# Mutating an antibody Fv against nematode LAMTOR4

The target is late endosomal/lysosomal adaptor and MAPK and MTOR activator 4 (LAMTOR4) from Strongyloidea. Its binding site combines an N-terminal loop, neighboring strands and the C-terminal tail. All structures and binding effects described here are calculated, and none is measured.

Target sequence: MALDANFPFRWQIPDLCGYMVLSDGAILKSGGELSNRENIMPIIEKIMNMANLDVLPNTKFYQITVSYPEHFYAISQSGKYTYIVKRKVHA

Starting Fv: VH: EVQLVQSGPEVKKPGASIKVSCRASGYTSTNASYTWVRQAPGQGLEWMGWISPQSGNTNSAQKFQGRVTMTTDTSTSTAYMEVRSLRSDDTAVYYCARIEADLLEDTDSFYWGQGTLVTVSS VL: DIVMTQSPLSLPVTLGQPASISCRSSRGLVDSNGYRGLNWFQQRPGQSPRRLIHNASTRDSGVPDRFSGSGSRTDFTLKISRVEAEDVGVYYCMQIFDQSPTFGQGTKVEIK

Predicted structure:
Amino acid sequence: MALDANFPFRWQIPDLCGYMVLSDGAILKSGGELSNRENIMPIIEKIMNMANLDVLPNTKFYQITVSYPEHFYAISQSGKYTYIVKRKVHA
Amino acid sequence: EVQLVQSGPEVKKPGASIKVSCRASGYTSTNASYTWVRQAPGQGLEWMGWISPQSGNTNSAQKFQGRVTMTTDTSTSTAYMEVRSLRSDDTAVYYCARIEADLLEDTDSFYWGQGTLVTVSS
Amino acid sequence: DIVMTQSPLSLPVTLGQPASISCRSSRGLVDSNGYRGLNWFQQRPGQSPRRLIHNASTRDSGVPDRFSGSGSRTDFTLKISRVEAEDVGVYYCMQIFDQSPTFGQGTKVEIK
Repeated sequence: MALDANFPFRWQIPDLCGYMVLSDGAILKSGGELSNRENIMPIIEKIMNMANLDVLPNTKFYQITVSYPEHFYAISQSGKYTYIVKRKVHA
Repeated sequence: EVQLVQSGPEVKKPGASIKVSCRASGYTSTNASYTWVRQAPGQGLEWMGWISPQSGNTNSAQKFQGRVTMTTDTSTSTAYMEVRSLRSDDTAVYYCARIEADLLEDTDSFYWGQGTLVTVSS
Repeated sequence: DIVMTQSPLSLPVTLGQPASISCRSSRGLVDSNGYRGLNWFQQRPGQSPRRLIHNASTRDSGVPDRFSGSGSRTDFTLKISRVEAEDVGVYYCMQIFDQSPTFGQGTKVEIK
């Protein structure tokens, strides 16, 4: 099945369903299925805090992936920015 | 800067298959896709299909459905496009292009391979 | 598929003079957010294509400001304000509004 007639970002990246870029507790950019989803920001922060606990010493996470049968969310940090990306995994 | 290097030119007979490779090097975003475009001699550009290396999702132009297979190998940063059951009117230069999104800048970049001439003749 | 129709198909121009290329789509290319799914590409002789304009009117990085794009819905135009020798080539519009992108036929620009 083809994606919706409109790509969320017009970049022809077919698995990219939505994204959010956070900085300093605020949404800088968002698109697609994650447009202006302020209600998930505290949840994302909790997930990242748990991944940074001392139980995983000597390793800073590169990416946290939360996977479901037909999509996943990827959470990563680069500089002062936090990226949340929703991707479809079904052709 | 991202560079795309495609496999060399090939001559094929009708009914054969061709698999063109496209190796990416340099900066590589995780938010990217590949597009394949062909150009018959003296003709315009024709979109063939796209593939996401992250999910393997593909779509092909209707005229190629059933004859074209696109794949990627993320371990070698290489995209592949195969056309089966070649006909003389499949003679063309085949281009790969990699589209990389920059989520923060809300923009993208198009990088093109050098093209691969495939000649189909009896 | 969305049909993209360019005119003219051949455009001889005089150096230093303006050039204008039209592209018409069989469907509107503007989404609910105002994004226009229309790109312009240049292909110089013997070279791979190069994108000049995205979102109908936004120049790509490194593209000279003599190139400009305009239009909305179904009617789009690429303009070159002062044609230079390096502008010889074929120009294509391409819709990316749906998941089956299509190109226009191309407009060959040459110096007369």

Binder residues are labeled HC (heavy chain) or LC (light chain) and numbered sequentially along each chain. Unlabeled residues belong to the target.

At the start, CDR-H1 and CDR-H2 meet Gln12 to Asp15, Arg87 and the tail. CDR-H3 lies against Trp11, Tyr19, Tyr81 and Tyr83, and the LC contacts the N-terminal loop. Each mutant is made from, and compared with, the best design so far.

## LC Ile96 to Gln and LC Phe97 to Trp

This CDR-L3 pair is computed to be unfavorable. LC Ile96 rests against Arg10 and Gln12, whereas the glutamine meets Trp11 and Gln12. LC position 97 stays peripheral, moving from Ala5, Asn6 and Phe7 to Trp11. Hydrogen bonds from LC Tyr35 to the Arg10 backbone and from HC Asn31 to Arg87 disappear, and new CDR-H2 bonds to Arg87 apparently do not compensate.

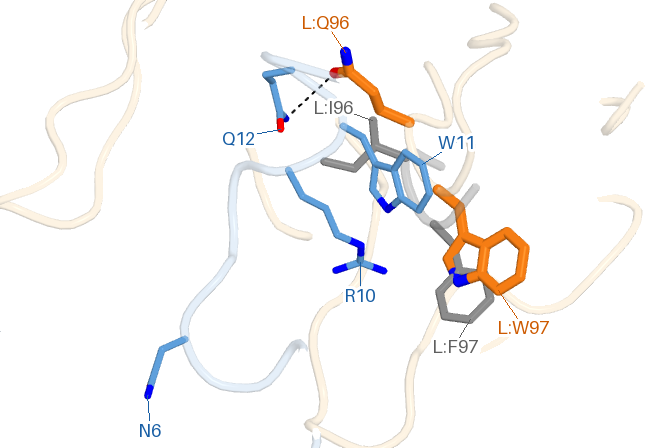
LC Ile96 to Gln and LC Phe97 to Trp near Arg10, Trp11 and Gln12, with old side chains gray, new ones orange and target residues blue. The close-ups each come from a single predicted structure, whose polar contacts are dashed; the description keeps to bonds found in a majority of the models.

## HC Ser52 to Arg and HC Ala101 to Leu

Together these mutations are predicted to be severely damaging, leaving no reliable placement for the Fv. HC Ser52 in CDR-H2 had hydrogen-bonded to Asp15, and HC Ala101 in CDR-H3 had touched Trp11. Arginine could complement Asp15 in charge, but both replacements are larger and either may crowd the interface.

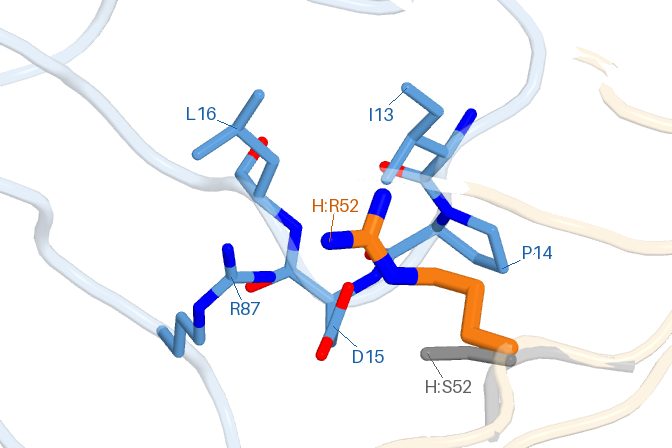
HC Ser52 to Arg near Asp15 and Arg87, with the mutant laid onto the earlier pose.

## HC Asn57 to Leu and LC Pro101 to Arg

This mutant is computed to be favorable and becomes the best design so far. In CDR-H2, HC Leu57 gives up the asparagine's hydrogen bond to the His90 backbone and lies against Lys88 and His90. In CDR-L3, LC Arg101 donates a hydrogen bond to the Trp11 backbone, where proline made no lasting contact.

The pose also shifts: HC Ala101 and HC Leu103 now meet Phe9, and HC Asp106 bonds to Tyr19, while CDR-H1 loses some contact. The gain cannot be assigned to either mutation alone.

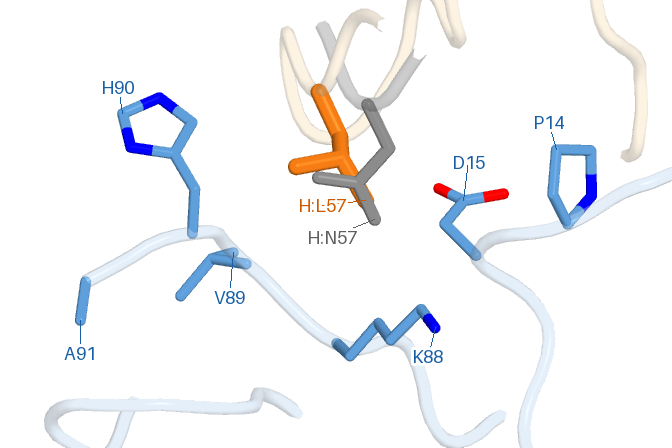
HC Asn57 to Leu beside Lys88, His90 and Ala91.

## HC Ser33 to Asn and HC Leu103 to Ile

The pair is computed to be strongly unfavorable, and the binding position becomes uncertain. HC Ser33 in CDR-H1 had bonded to the Gln12 backbone, while HC Leu103 in CDR-H3 had nestled among Phe9, Tyr19 and Tyr83. Both mutations preserve general chemical character, so side-chain shape may matter at one or both positions.

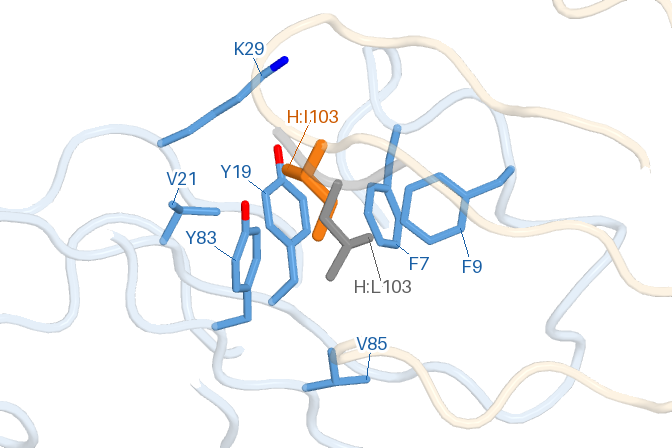
HC Leu103 to Ile among Phe9, Tyr19 and Tyr83.

## LC Asp31 to Gly

On its own, this CDR-L1 mutation is predicted to be highly damaging. The aspartate lies against Trp11 and hydrogen-bonds to it, whereas glycine only grazes Asp4. The LC Arg51 bond to Gln12 and the HC Ser52 contact with Asp15 also go. The aspartate probably anchors this loop, which glycine may additionally make more flexible.

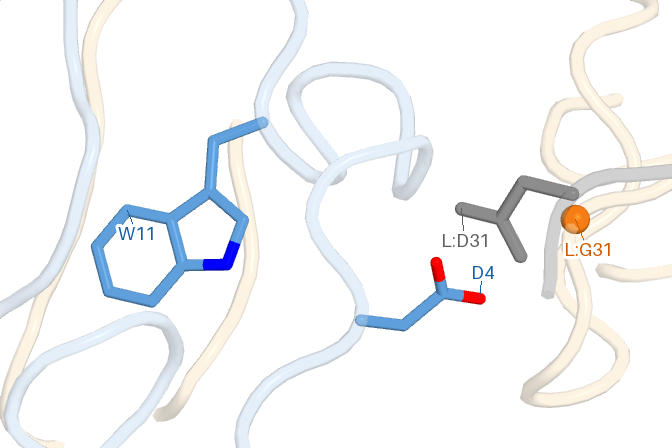
LC Asp31 to Gly near Asp4 and Trp11.

## HC Asn31 to Tyr and LC Asn33 to Phe

Introducing these aromatic residues is computed to be very unfavorable, and the Fv adopts a different pose. HC Asn31 in CDR-H1 had bonded to Arg87, but the tyrosine lands by Pro42, Ile43 and Lys46. In CDR-L1, LC position 33 moves from Leu3 to Leu16 through Tyr19, Gly31 and Gly32. These new contacts reflect relocation and say little about local fit at the original site.

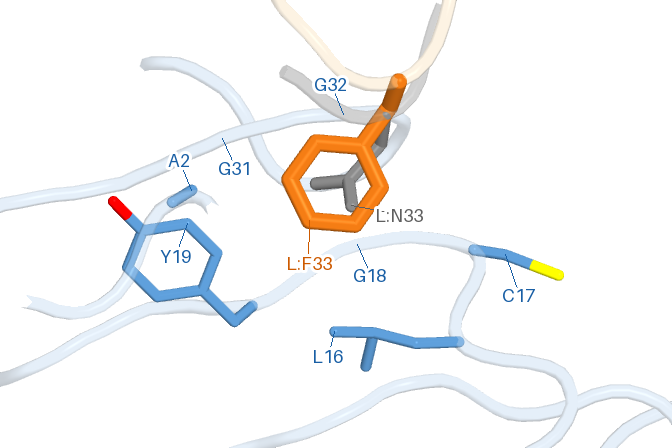
LC Asn33 to Phe near Leu16, Tyr19 and Gly31, with the old binder laid onto the new pose.

## HC Trp50 to Gly and HC Leu57 to Arg

A large unfavorable effect is computed for this CDR-H2 pair. HC Trp50 covers Pro14, a contact that glycine cannot keep. HC Arg57 reaches Asp15, Val89 and His90 but leaves Lys88, and forms no salt bridge. Losing the ring against proline is a plausible cause, although the arginine may contribute.

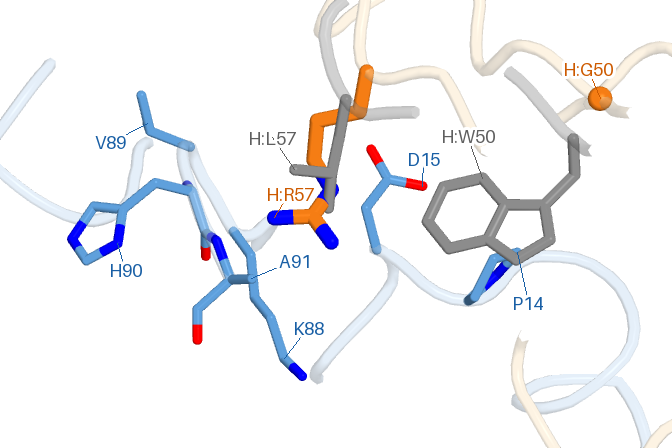
HC Trp50 to Gly and HC Leu57 to Arg around Pro14, Asp15 and His90.

## HC Leu57 to Ser and LC Arg101 to Ile

Replacing both earlier mutations is predicted to be severely damaging. HC Ser57 bonds to the His90 backbone and touches Val89, but leaves Lys88. LC Ile101 has no side-chain donor for the Trp11 backbone and loses steady contact. HC Asn31 also releases Arg87. Gains elsewhere, including a salt bridge from HC Asp106 to Lys29, appear insufficient.

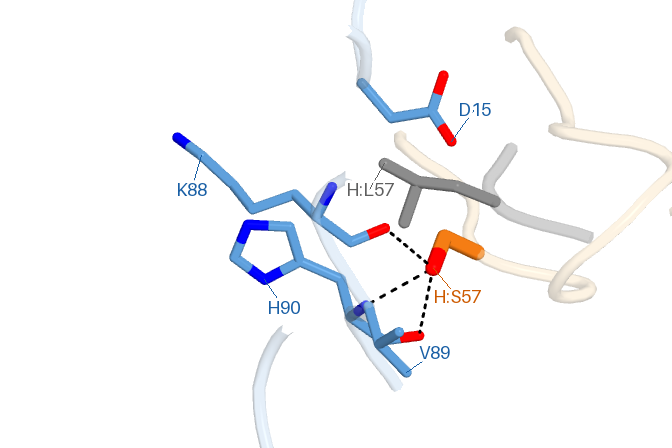
HC Leu57 to Ser beside Lys88, Val89 and His90.

## HC Gly56 to Arg and HC Leu103 to Arg

The double arginine mutant is computed to be strongly unfavorable and has no dependable pose. HC Gly56 in CDR-H2 made no persistent contact, though its flexibility may help shape the loop. A charge at HC position 103 probably suits the aromatic patch of Phe9, Tyr19 and Tyr83 poorly. Since the isoleucine mutant also fares badly, leucine's shape may matter as well, but neither mutation is tested alone.

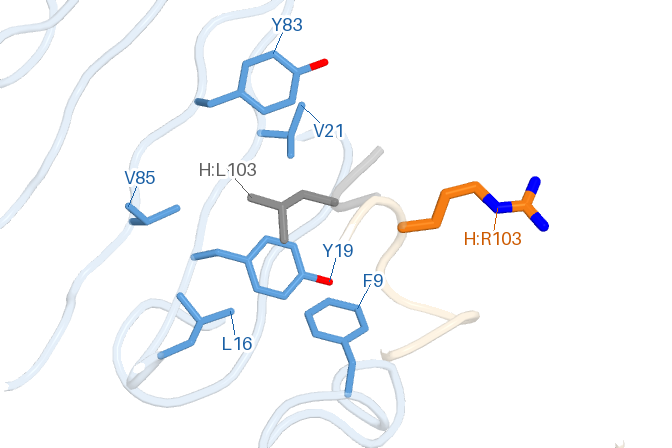
HC Leu103 to Arg among Phe9, Tyr19 and Tyr83, with the mutant laid onto the earlier pose.

## HC Thr30 to Glu

This CDR-H1 mutation is predicted to be tolerated, with essentially no change, and is not retained. Threonine only brushes Arg87, while glutamate hydrogen-bonds to Tyr62. HC Asp106 also pairs with Lys29. The benefit of such polar contacts may be offset by the cost of displacing water.

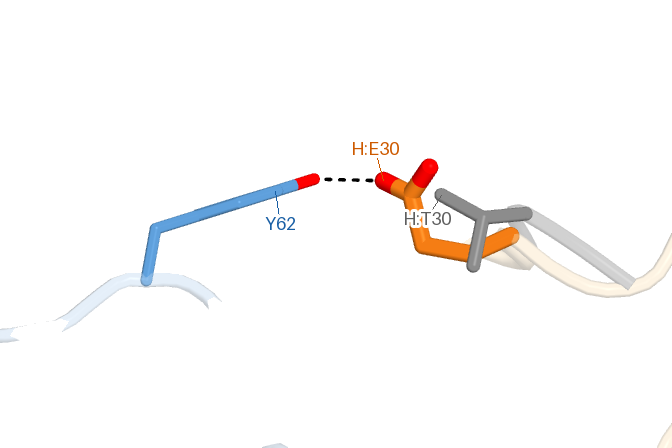
HC Thr30 to Glu beside Tyr62.

## HC Leu104 to Ile

The exchange in CDR-H3 is computed to be neutral, so leucine stays. Isoleucine preserves the contact with Tyr81 and adds Val21. This nonpolar surface seems to accept either branching pattern.

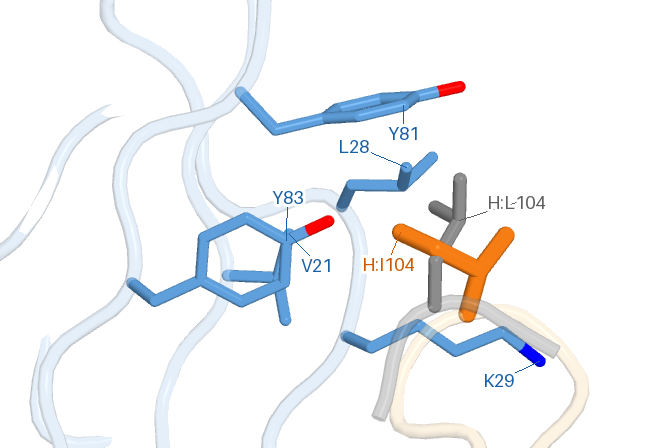
HC Leu104 to Ile near Val21 and Tyr81.

## HC Asp108 to Trp and LC Tyr35 to Ile

This combination is predicted to be damaging. In CDR-H3, HC Trp108 extends the aspartate's Phe9 contact to Gln12 and Ile13. In CDR-L1, LC Ile35 keeps Phe7 and Trp11 but loses Ala5, Pro8 and the tyrosine's hydrogen bonds to the Asp4 and Phe7 backbone. LC Asn39 also releases Gln12. The missing ring and hydroxyl may outweigh the added surface, or tryptophan may be too bulky.

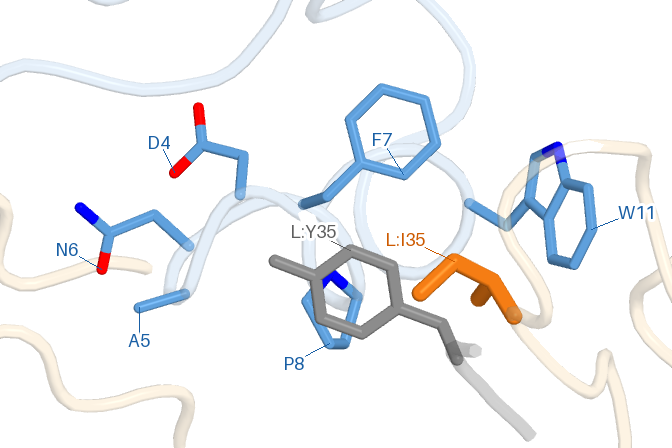
LC Tyr35 to Ile along Asp4, Phe7, Pro8 and Trp11.

## HC Ala32 to Asp and HC Leu57 to Ile

An unfavorable effect is computed for these mutations. HC position 32 in CDR-H1 remains at the margin of Ile13 and Arg87, so its new charge gains no salt bridge. HC Ile57 adds Val89 and Ala91 to the leucine's contacts, and HC Ser52 replaces HC Asn31 in bonding to Arg87. The contacts do not clearly explain the decline.

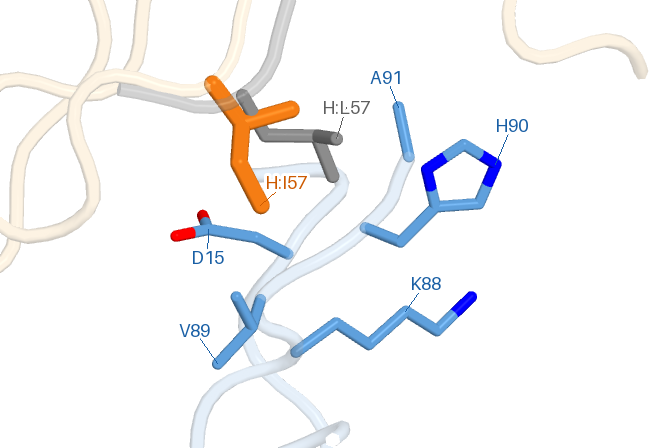
HC Leu57 to Ile along Lys88, Val89, His90 and Ala91.

## HC Leu57 to Tyr and HC Asp108 to Met

This pair is predicted to be advantageous, and both mutations are carried forward. HC Tyr57 keeps Lys88 and His90 and adds Pro14, Asp15 and Val89, spanning the N-terminal loop and the tail. HC Met108 keeps Phe9 and adds Pro8 and Gln12. Elsewhere, HC Asp106 forms a salt bridge with Lys29.

A broad ring may suit the first position, and a flexible, uncharged chain may suit the surface around Phe9. Their separate contributions are unknown.

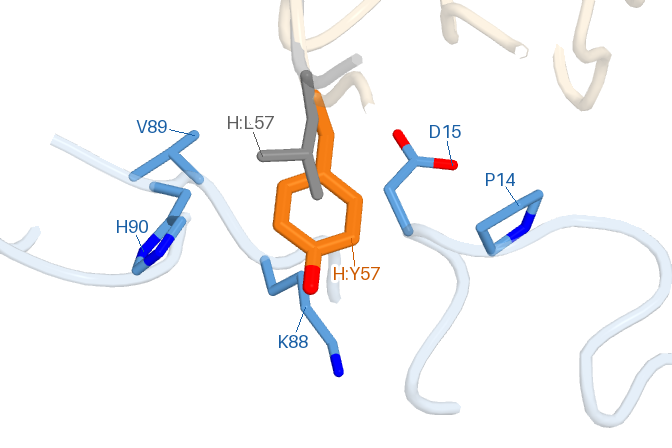
HC Leu57 to Tyr among Pro14, Asp15, Lys88 and His90.

## HC Glu105 to Gln and LC Asn55 to Leu

The mutant is computed to be unfavorable. HC position 105 in CDR-H3 has only slight contact with Lys29 either way, though removing its charge could weaken their attraction. LC Asn55 in CDR-L2 hydrogen-bonds to Gln12 and the Pro8 backbone, whereas leucine merely rests against Pro8. Either loss could contribute.

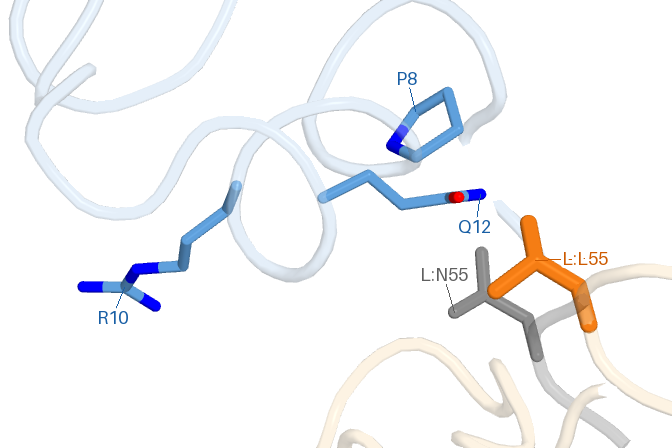
LC Asn55 to Leu near Pro8 and Gln12.

## HC Ile99 to His and LC Asn55 to His

These histidines are predicted to be highly damaging, and the Fv can no longer be placed with confidence. HC Ile99 in CDR-H3 had made a nonpolar contact with Ile13, while LC Asn55 had bonded to Pro8 and Gln12. A rigid, polar ring may fit poorly at either position.

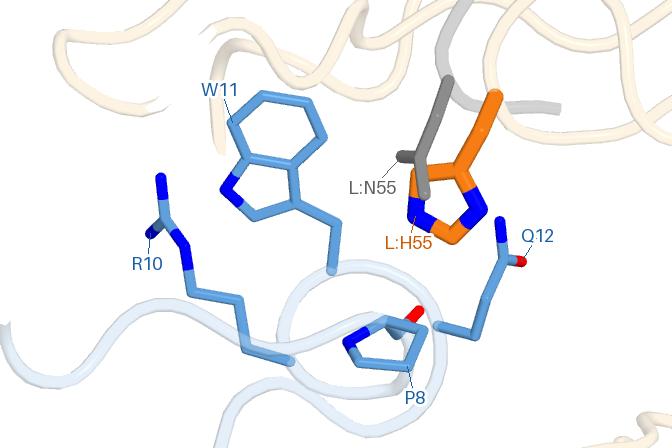
LC Asn55 to His near Pro8, Arg10 and Gln12.

## HC Ile99 to Leu and HC Leu104 to Glu

This CDR-H3 pair is computed to be very unfavorable, with no trustworthy binding mode. HC Leu104 had lain against Tyr81, its backbone bonded to Lys29. Because isoleucine is tolerated there, glutamate's charge is a plausible problem. However, both mutants that replace HC Ile99 lose a reliable pose, so its fit against Ile13 may also matter.

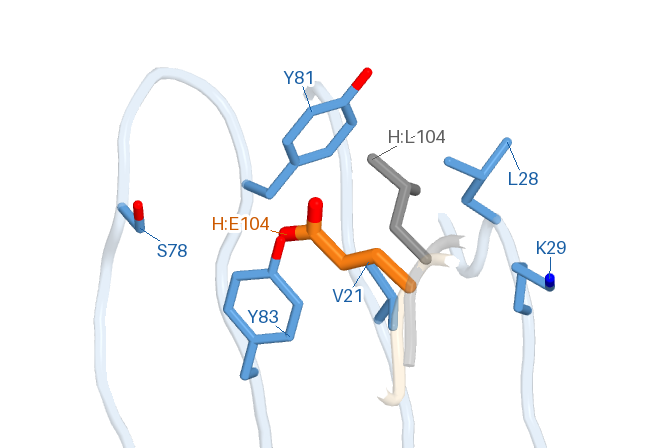
HC Leu104 to Glu near Val21, Lys29 and Tyr81, with the mutant laid onto the earlier pose.

## HC Asp106 to Glu

Lengthening this CDR-H3 side chain is computed to be favorable, and the mutation is retained. Glutamate keeps the hydrogen bond to Tyr19 and the salt bridge with Lys29. It adds a bond to Asn6 and lies against Pro8, Tyr19 and Lys29. The extra methylene probably lets the same charge sit more snugly. The gain comes despite the loss of the LC Tyr35 bond to Asp4 and the LC Asn55 bonds to Pro8 and Gln12, suggesting that those bonds are dispensable here.

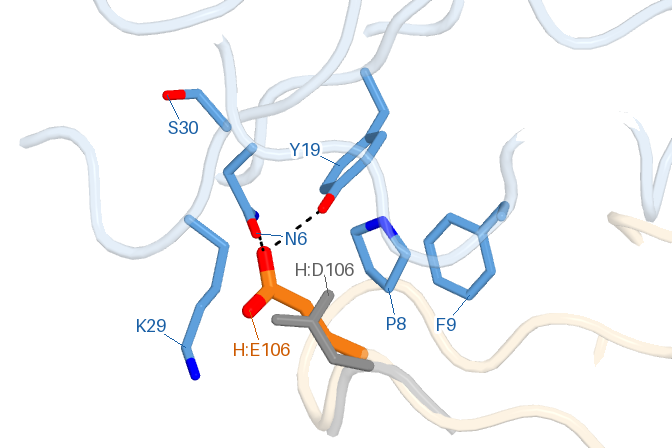
HC Asp106 to Glu among Asn6, Pro8, Tyr19 and Lys29.

## The resulting design and what the target favors

The best design overall carries HC Asn57 to Tyr, HC Asp106 to Glu, HC Asp108 to Met and LC Pro101 to Arg. It is predicted to bind far better than the starting Fv, through a confidently modeled interface.

Final Fv: VH: EVQLVQSGPEVKKPGASIKVSCRASGYTSTNASYTWVRQAPGQGLEWMGWISPQSGYTNSAQKFQGRVTMTTDTSTSTAYMEVRSLRSDDTAVYYCARIEADLLEETMSFYWGQGTLVTVSS VL: DIVMTQSPLSLPVTLGQPASISCRSSRGLVDSNGYRGLNWFQQRPGQSPRRLIHNASTRDSGVPDRFSGSGSRTDFTLKISRVEAEDVGVYYCMQIFDQSRTFGQGTKVEIK

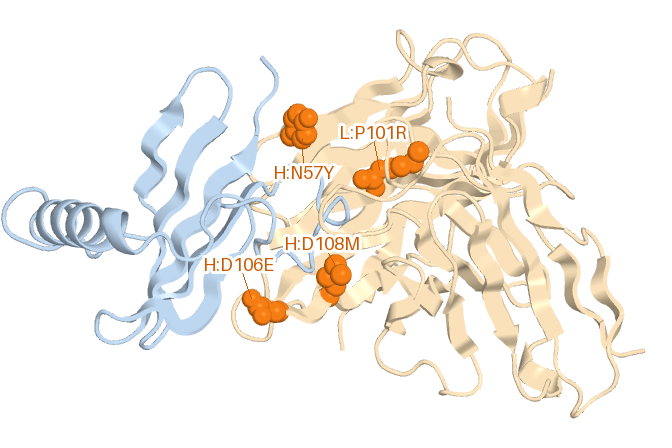
The final complex, with the target pale blue, the binder pale orange and side chains that differ from the start as orange spheres.

The clearest preferences come from single mutations. The predictions favor glutamate over aspartate at HC position 106, between Asn6, Tyr19 and Lys29. They favor keeping LC Asp31, which in the final design touches Trp11 and forms a salt bridge with Arg10. Leucine and isoleucine serve about equally at HC position 104, against Tyr81.

Paired mutations give less certain guidance. The predictions favor aromatic rings at HC Trp50 and HC Tyr57 around Pro14 and the tail, and at LC Tyr35 along the N-terminal loop. They favor aliphatic side chains at HC Ile99 against Ile13, and at HC Leu103 and HC Met108 around Phe9. Preferred polar partners are LC Arg101 for the Trp11 backbone, HC Asn31 for Arg87 and a small HC Ser52 for Asp15.

The predictions argue against cutting contact residues back to glycine, placing charges at HC positions 103 and 104, and enlarging small residues in close contact, such as HC Ser33, HC Ser52 and HC Ala101. An added contact does not by itself improve predicted binding.